The target is isoform 2 of the E3 ubiquitin-protein ligase TRIM68.

Target sequence: MQKLELKTDCRVLGLREILKTYAADVRLDPDTAYSRLIVSEDRKRVHYGDTNQKLPDNPERFYRYNIVLGSQCISSGRHYWEVEVGDRSEWGLGVCKQNVDRKEVVYLSPHYGFWVIRLRKGNEYRAGTDEYPILSLPVPPRRVGIFVDYEAHDISFYNVTDCGSHIFTFPRYPFPGRLLPYFSPCYSIGTNNTAPLAICSLDGED

Starting minibinder: QKEKMSLDDLTQDELEYFTKLAMEMLDIDEEEALHFLEFMIEETDYFDENFLDLMKDKKALKFYKSKFEKEYKRKRYR

A model of the two together, with the target as the first chain:
Amino acid sequence: MQKLELKTDCRVLGLREILKTYAADVRLDPDTAYSRLIVSEDRKRVHYGDTNQKLPDNPERFYRYNIVLGSQCISSGRHYWEVEVGDRSEWGLGVCKQNVDRKEVVYLSPHYGFWVIRLRKGNEYRAGTDEYPILSLPVPPRRVGIFVDYEAHDISFYNVTDCGSHIFTFPRYPFPGRLLPYFSPCYSIGTNNTAPLAICSLDGED
Amino acid sequence: QKEKMSLDDLTQDELEYFTKLAMEMLDIDEEEALHFLEFMIEETDYFDENFLDLMKDKKALKFYKSKFEKEYKRKRYR
Repeated sequence: MQKLELKTDCRVLGLREILKTYAADVRLDPDTAYSRLIVSEDRKRVHYGDTNQKLPDNPERFYRYNIVLGSQCISSGRHYWEVEVGDRSEWGLGVCKQNVDRKEVVYLSPHYGFWVIRLRKGNEYRAGTDEYPILSLPVPPRRVGIFVDYEAHDISFYNVTDCGSHIFTFPRYPFPGRLLPYFSPCYSIGTNNTAPLAICSLDGED
Repeated sequence: QKEKMSLDDLTQDELEYFTKLAMEMLDIDEEEALHFLEFMIEETDYFDENFLDLMKDKKALKFYKSKFEKEYKRKRYR
């Protein structure tokens, strides 16, 4: 029996095409967005804005972290989406469980219901496991693919810019409930962090 | 005399300012910075001009950064 991740090398022919058959129509949920985050009208793009908005403090809104969630609730099956990160110096991507703490400063790790990778200072990639390891990416990603297989407890990340090469797969961890896509444009620090994070259309691409 | 300060005493603009400052001064990311702010409130019970003065003191900064890094690693690793 062959594994889905046969040869995690970027040279695996057709892996991204297989993943794209599980394409999810992910849209951002502005009701979850930290008050500085500006979500586009089509709910596909998010950036860090100039001022805090006077928004209701509804239960689903993040209060401490620069986070916004996707509307798609993942509770079964396989799902894949791609995010344009461009040449941003700071970002975070992944999934979290639906009922995560939105209001306090928690650790962004699987124990707290987060499965995320992030970039800092343009060159430092980390996975949000308990150990918080630095990841080695020989090609900086401009577009990141996120794959979830709910039944297999599989959350994996791929560098679309580098032929779909594998970035990271979280150790299998039971999902205690529904998952939501996770997005963080982070603070606007430096010159390379102003472009929005954008959920990609998978239809007309290649 | 003074009530114990917490992150809830900060406006969102103040939180942003201090978080960005911690990220720059300690060369850490947003998650680490927010935990650092909580750590400093517990250690010093103030978060004002005196906090800024503390951040400018090289010896004090080294001390608190070192102590924070040990505590952050321990707490993050469940």

All structures and effects described here are computational predictions, judged at the binding interface rather than measured.

The first mutant is D27E+E30N. In the starting design, the parent, binder D27 forms salt bridges with the target's R120 and K121, while binder E30 hydrogen-bonds to target N66 and lies against Y65 and Y187. The mutant comes out far behind in the prediction. E27 merely touches K121, and N30 only Y187. Both sites probably depend on a well-placed carboxylate, which one replacement displaces and the other removes.

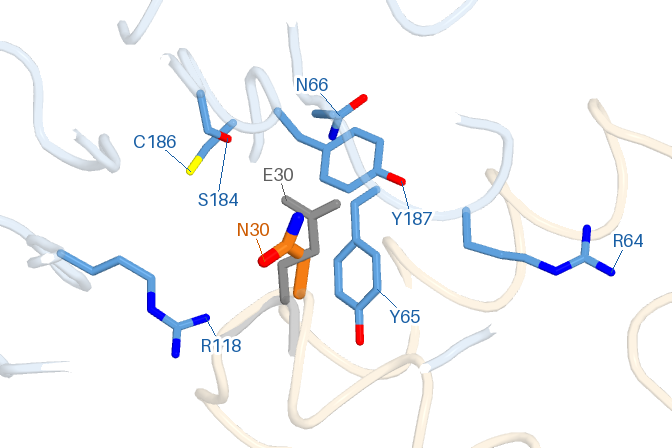
E30N near target Y65, N66 and Y187, with the old side chain gray, the new one orange and target residues blue. Each close-up shows one of several predicted models, with close polar atoms joined by dashes; the discussion ignores those that don't recur across predictions.

D29M+E30T changes the binder's E30 together with D29, a loop residue that rests on target R120 and hydrogen-bonds to Y132. The pair is predicted to be severely damaging. No reliable binding arrangement emerges, so the cause is uncertain, though losing neighboring acids beside an arginine-rich surface is a plausible one.

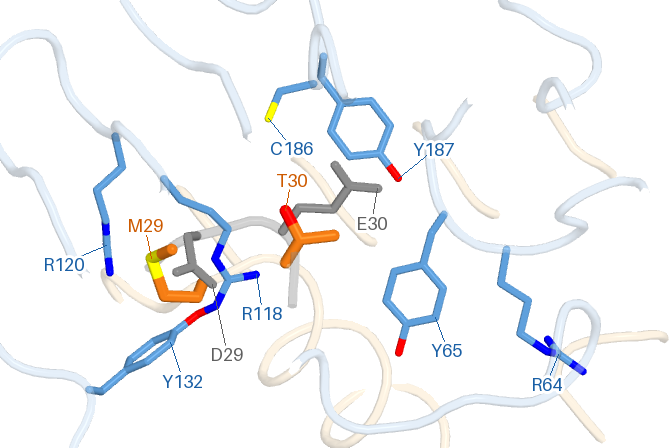
D29M+E30T with target Y65, R118, R120 and Y132.

In E16F+R76K, the original E16 of binder helix 1 pairs with target R36 and hydrogen-bonds to Y48. R76, in helix 4, contacts target Y107 and Y132 and bonds to the T129 backbone. These replacements are predicted to destabilize the complex. F16 lies against R36, Y48 and Y187 without polar bonds, and K76 retains only Y107. Aromatic contact seems a poor substitute for the polar interactions lost.

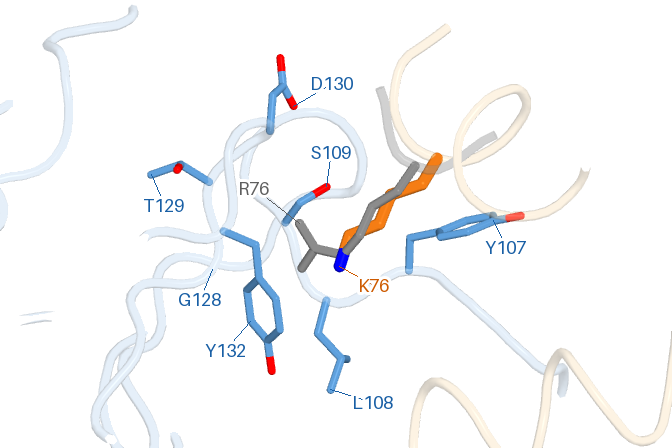
R76K with target Y107, T129 and Y132.

E38N+R78K alters a helix 2 residue touching target V105 and the terminal arginine touching target H111 and D130. The change is predicted to be tolerated, with no real gain, and the parent stays. N38 only grazes V105 and K78 finds no lasting partner, suggesting that the old contacts contribute little.

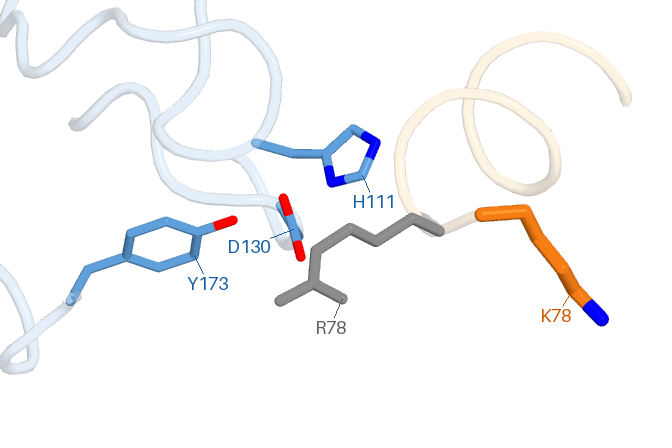
R78K with target H111 and D130.

L7Y+H35V replaces a loop leucine that brushes target R64 and V105, and a helix 2 histidine that lines target V105, V106 and Y107 and bonds to the V106 backbone. The prediction puts this mutant behind. Y7 makes fuller contact with R64 and V105, but V35 reaches only Y107. Valine's side chain cannot hydrogen-bond, which may account for part of the loss.

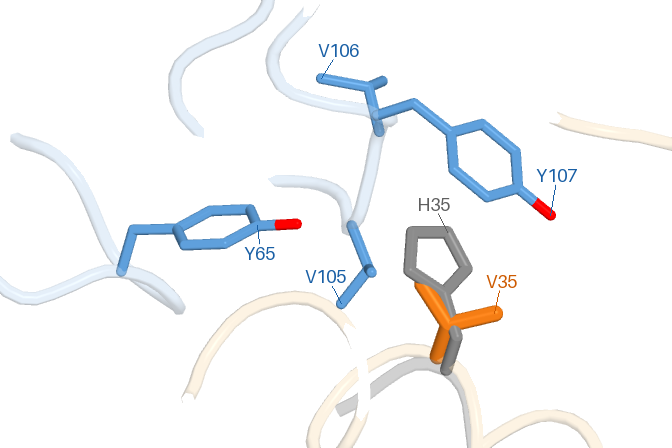
H35V with target V105, V106 and Y107.

In L15H+Y77M, both original residues make marginal contact, L15 with target Y63 and R64, and Y77 with target D130 and E131. This combination is predicted to be advantageous and becomes the parent. H15 settles against R64, M77 lies along D130 and E131, and the backbone of binder I28 gains a hydrogen bond to target R120. Closer fit at the margins may explain the gain, which cannot be assigned to either replacement alone.

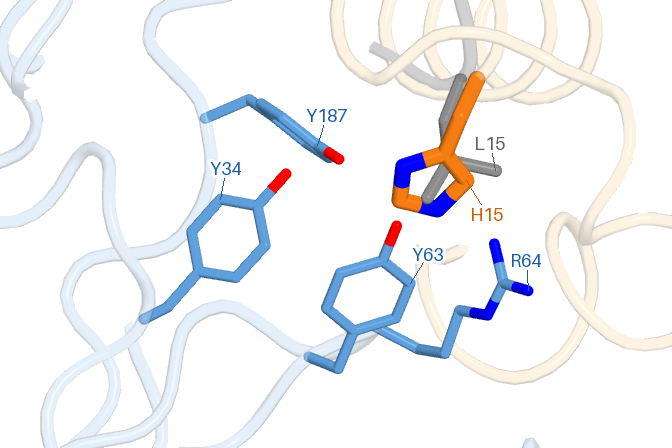
L15H with target Y34, Y63 and R64.

D13E+R76A acts on helix 1's D13, which pairs with target R36, and on R76, now bonded to the target backbone at L108 and T129. It comes out behind the new parent in the prediction. E13 keeps its charge but loses the salt bridge, and A76 scarcely reaches Y107 and D130. Side-chain length probably matters at both sites.

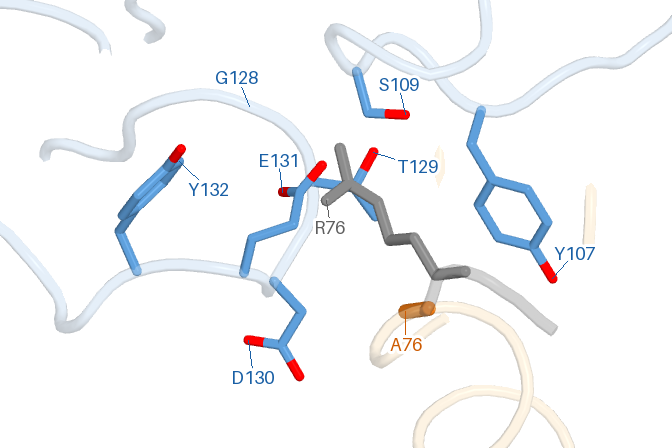
R76A with target Y107, T129, D130 and Y132.

For L7E+K20Y, the parent's L7 rests on target R64, while its K20 hydrogen-bonds to target Y48 and touches Y187 and I189. A strong destabilization is predicted. Y20 keeps the nonpolar contacts but not the hydrogen bond. E7 hardly meets R64 despite its opposite charge, and the neighboring binder D8 loses its salt bridge to that arginine, so the loop may be disturbed.

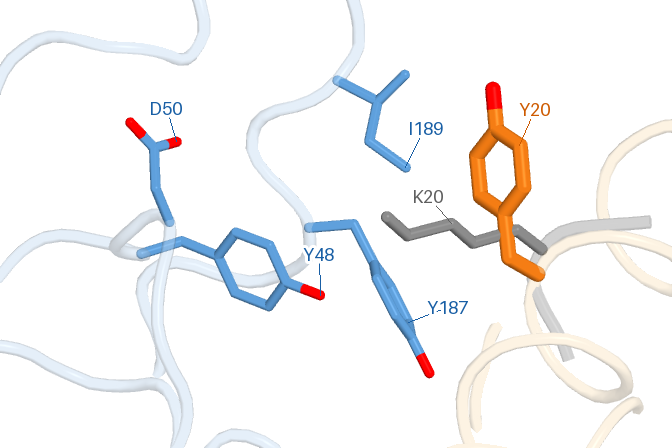
K20Y with target Y48, Y187 and I189.

D13L+E16Q replaces the binder acids that pair with target R36, of which E16 also bonds to target Y34 and Y48. The result is predicted to be damaging. L13 touches N52, and Q16 hydrogen-bonds to Y34 and R36. Neutral hydrogen bonds apparently do not make up for charge pairing here.

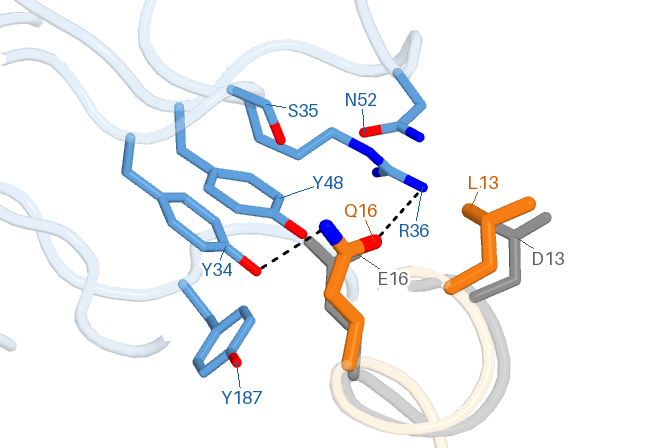
D13L+E16Q with target Y34, R36, Y48 and N52.

D29N+L34R changes binder D29, which in this parent pairs with target R118 and bonds to Y132, and binder L34, which nestles against target R64, Y65 and V105. The mutant falls far behind in the prediction. The model gives no dependable placement for it. Removing an acid near one target arginine and adding a positive charge near another could each be unfavorable.

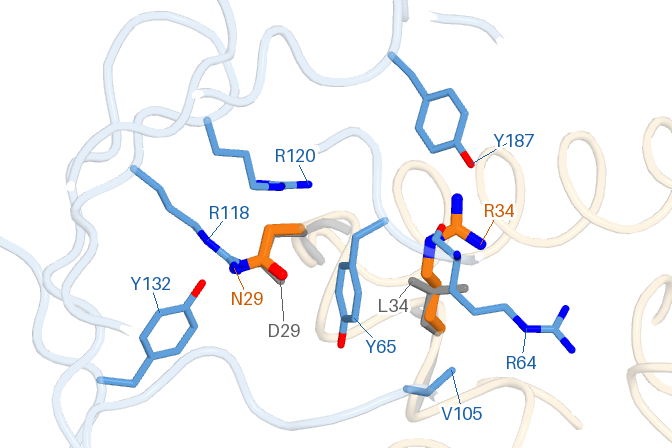
D29N+L34R laid onto the parent's pose, with target R64, Y65, R118 and Y132.

H15D+E16Y replaces adjacent helix 1 residues, the histidine on target R64 and the glutamate paired with target R36. It is predicted to destabilize the complex. D15 gains a salt bridge to R64 and Y16 bonds to Y48 and D50, but position 16 no longer pairs with R36. The new bonds seem not to offset that loss.

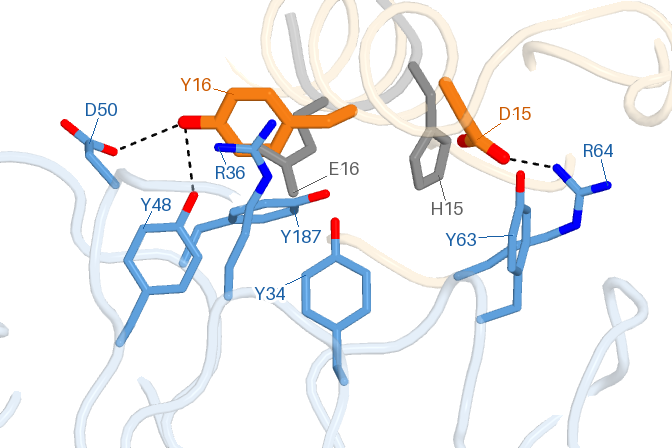
H15D+E16Y with target R36, Y48, D50 and R64.

L7R+K20V returns to the leucine on target R64 and the lysine bonded to target Y48. In the prediction, the parent stays ahead. V20 still touches Y187 and I189 but cannot bond to Y48, R7 has no persistent contact, and binder D8 again loses R64. Repulsion between R7 and the target's R64 may contribute.

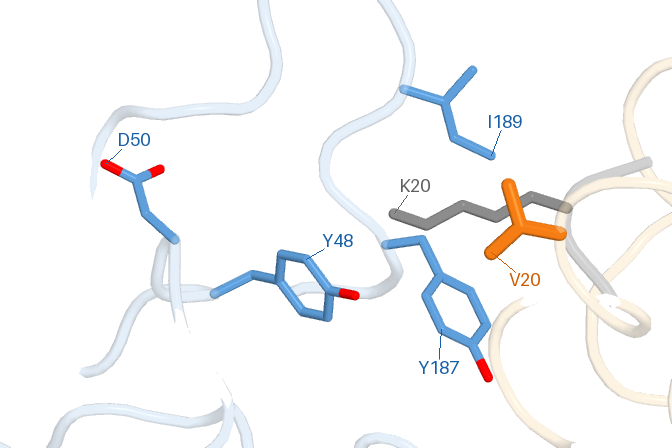
K20V with target Y48, Y187 and I189.

D13A+D29Y exchanges the aspartates paired with target R36 and R118, respectively. Heavy damage is predicted. A13 makes no lasting contact, while Y29 lies against R118, R120 and C186 without the salt bridge or the bond to Y132. As with methionine and asparagine at position 29, the missing charge is a likely factor.

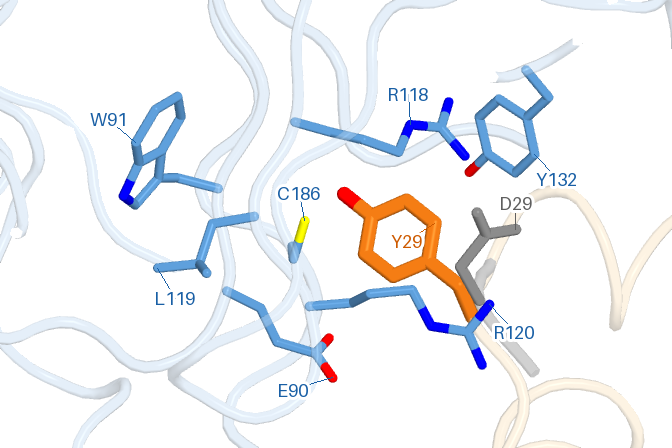
D29Y with target R118, R120, Y132 and C186.

E16D+E38L concerns the glutamate set among target Y34, R36, Y48 and Y187, and the glutamate touching target V105. The mutant comes out ahead in the prediction and becomes the parent. D16 preserves the R36 salt bridge and the bond to Y34, trading the Y48 bond for bonds to N52 and Y187. L38 gives V105 a nonpolar neighbor. Either or both could supply the gain.

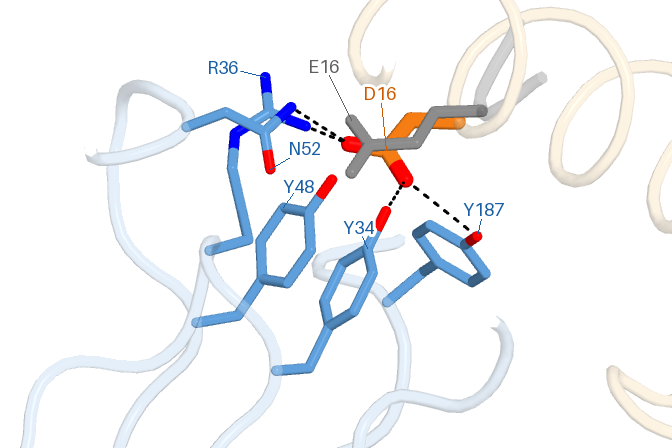
E16D with target Y34, R36, N52 and Y187.

D16N+R76I replaces that new aspartate and the arginine now bonded to the target backbone at L108, T129 and D130. It is predicted to destabilize the complex greatly. N16 hydrogen-bonds to Y34, Y48 and Y187 but has no charge for R36, and I76 loses steady contact with the target. Asparagine is nearly the shape of aspartate, so any cost at position 16 is probably electrostatic.

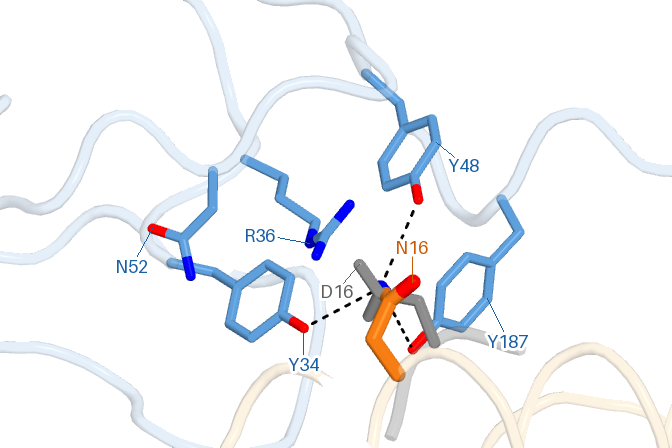
D16N with target Y34, R36, Y48 and Y187.

T19V+K20Q changes helix 1 residues that both rest on target Y187. The prediction is essentially unchanged, and the parent is kept. V19 and Q20 maintain that contact, and Q20 also reaches I189. Covering the tyrosine ring may matter more here than lysine's charge.

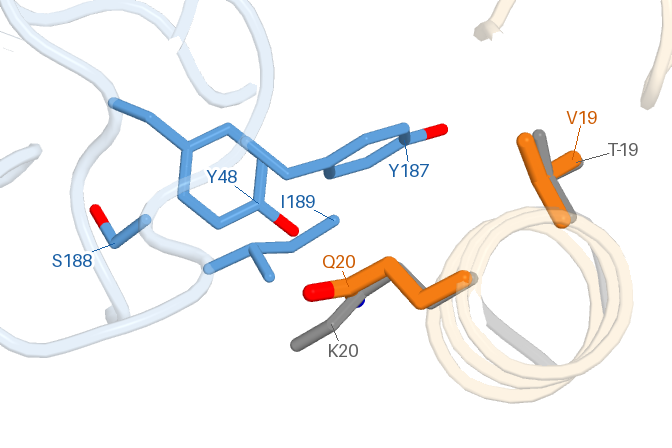
T19V+K20Q with target Y48, Y187 and I189.

The best design overall carries L15H+E16D+E38L+Y77M. It comes out ahead of the starting design in the prediction, with a confidently modelled interface.

Final sequence: QKEKMSLDDLTQDEHDYFTKLAMEMLDIDEEEALHFLLFMIEETDYFDENFLDLMKDKKALKFYKSKFEKEYKRKRMR

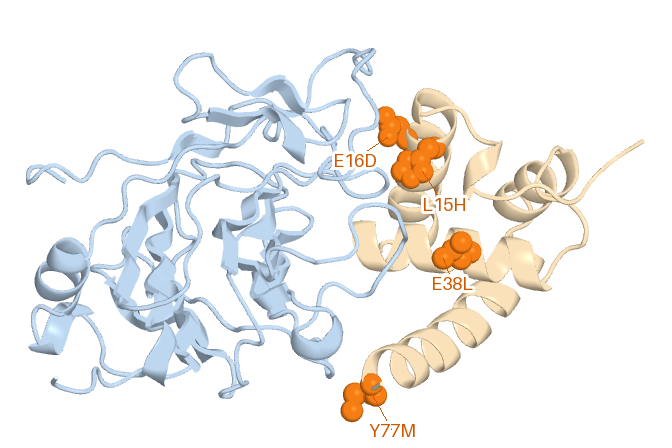
The final complex, with the target pale blue, the binder pale orange and side chains that differ from the start as orange spheres.

The predictions favor a binder that meets this target's arginines and tyrosines with well-placed acids. Position 16 should carry a carboxylate for target R36, with aspartate in the best design. D27 and D29 suit the target region around R118, R120, K121 and Y132, E30 suits target N66, and D13 is best retained near target R36 and N52. Binder R76 supplies the opposite chemistry, a long hydrogen-bond donor for the target backbone at L108, T129 and D130.

Around these polar sites, the predictions favor L7 and H15 against target R64, L34 and H35 along the surface around target V105, and M77 beside target D130 and E131. Leucine fits at position 38, and positions 19, 20, 38 and 78 allow some variation. The changes to avoid are neutralizing the central acids, lengthening D13 or D27, replacing R76, and putting charge at position 7 or 34. Because every mutant combines replacements, the evidence is firmest where different pairings agree, as at positions 16, 29 and 76.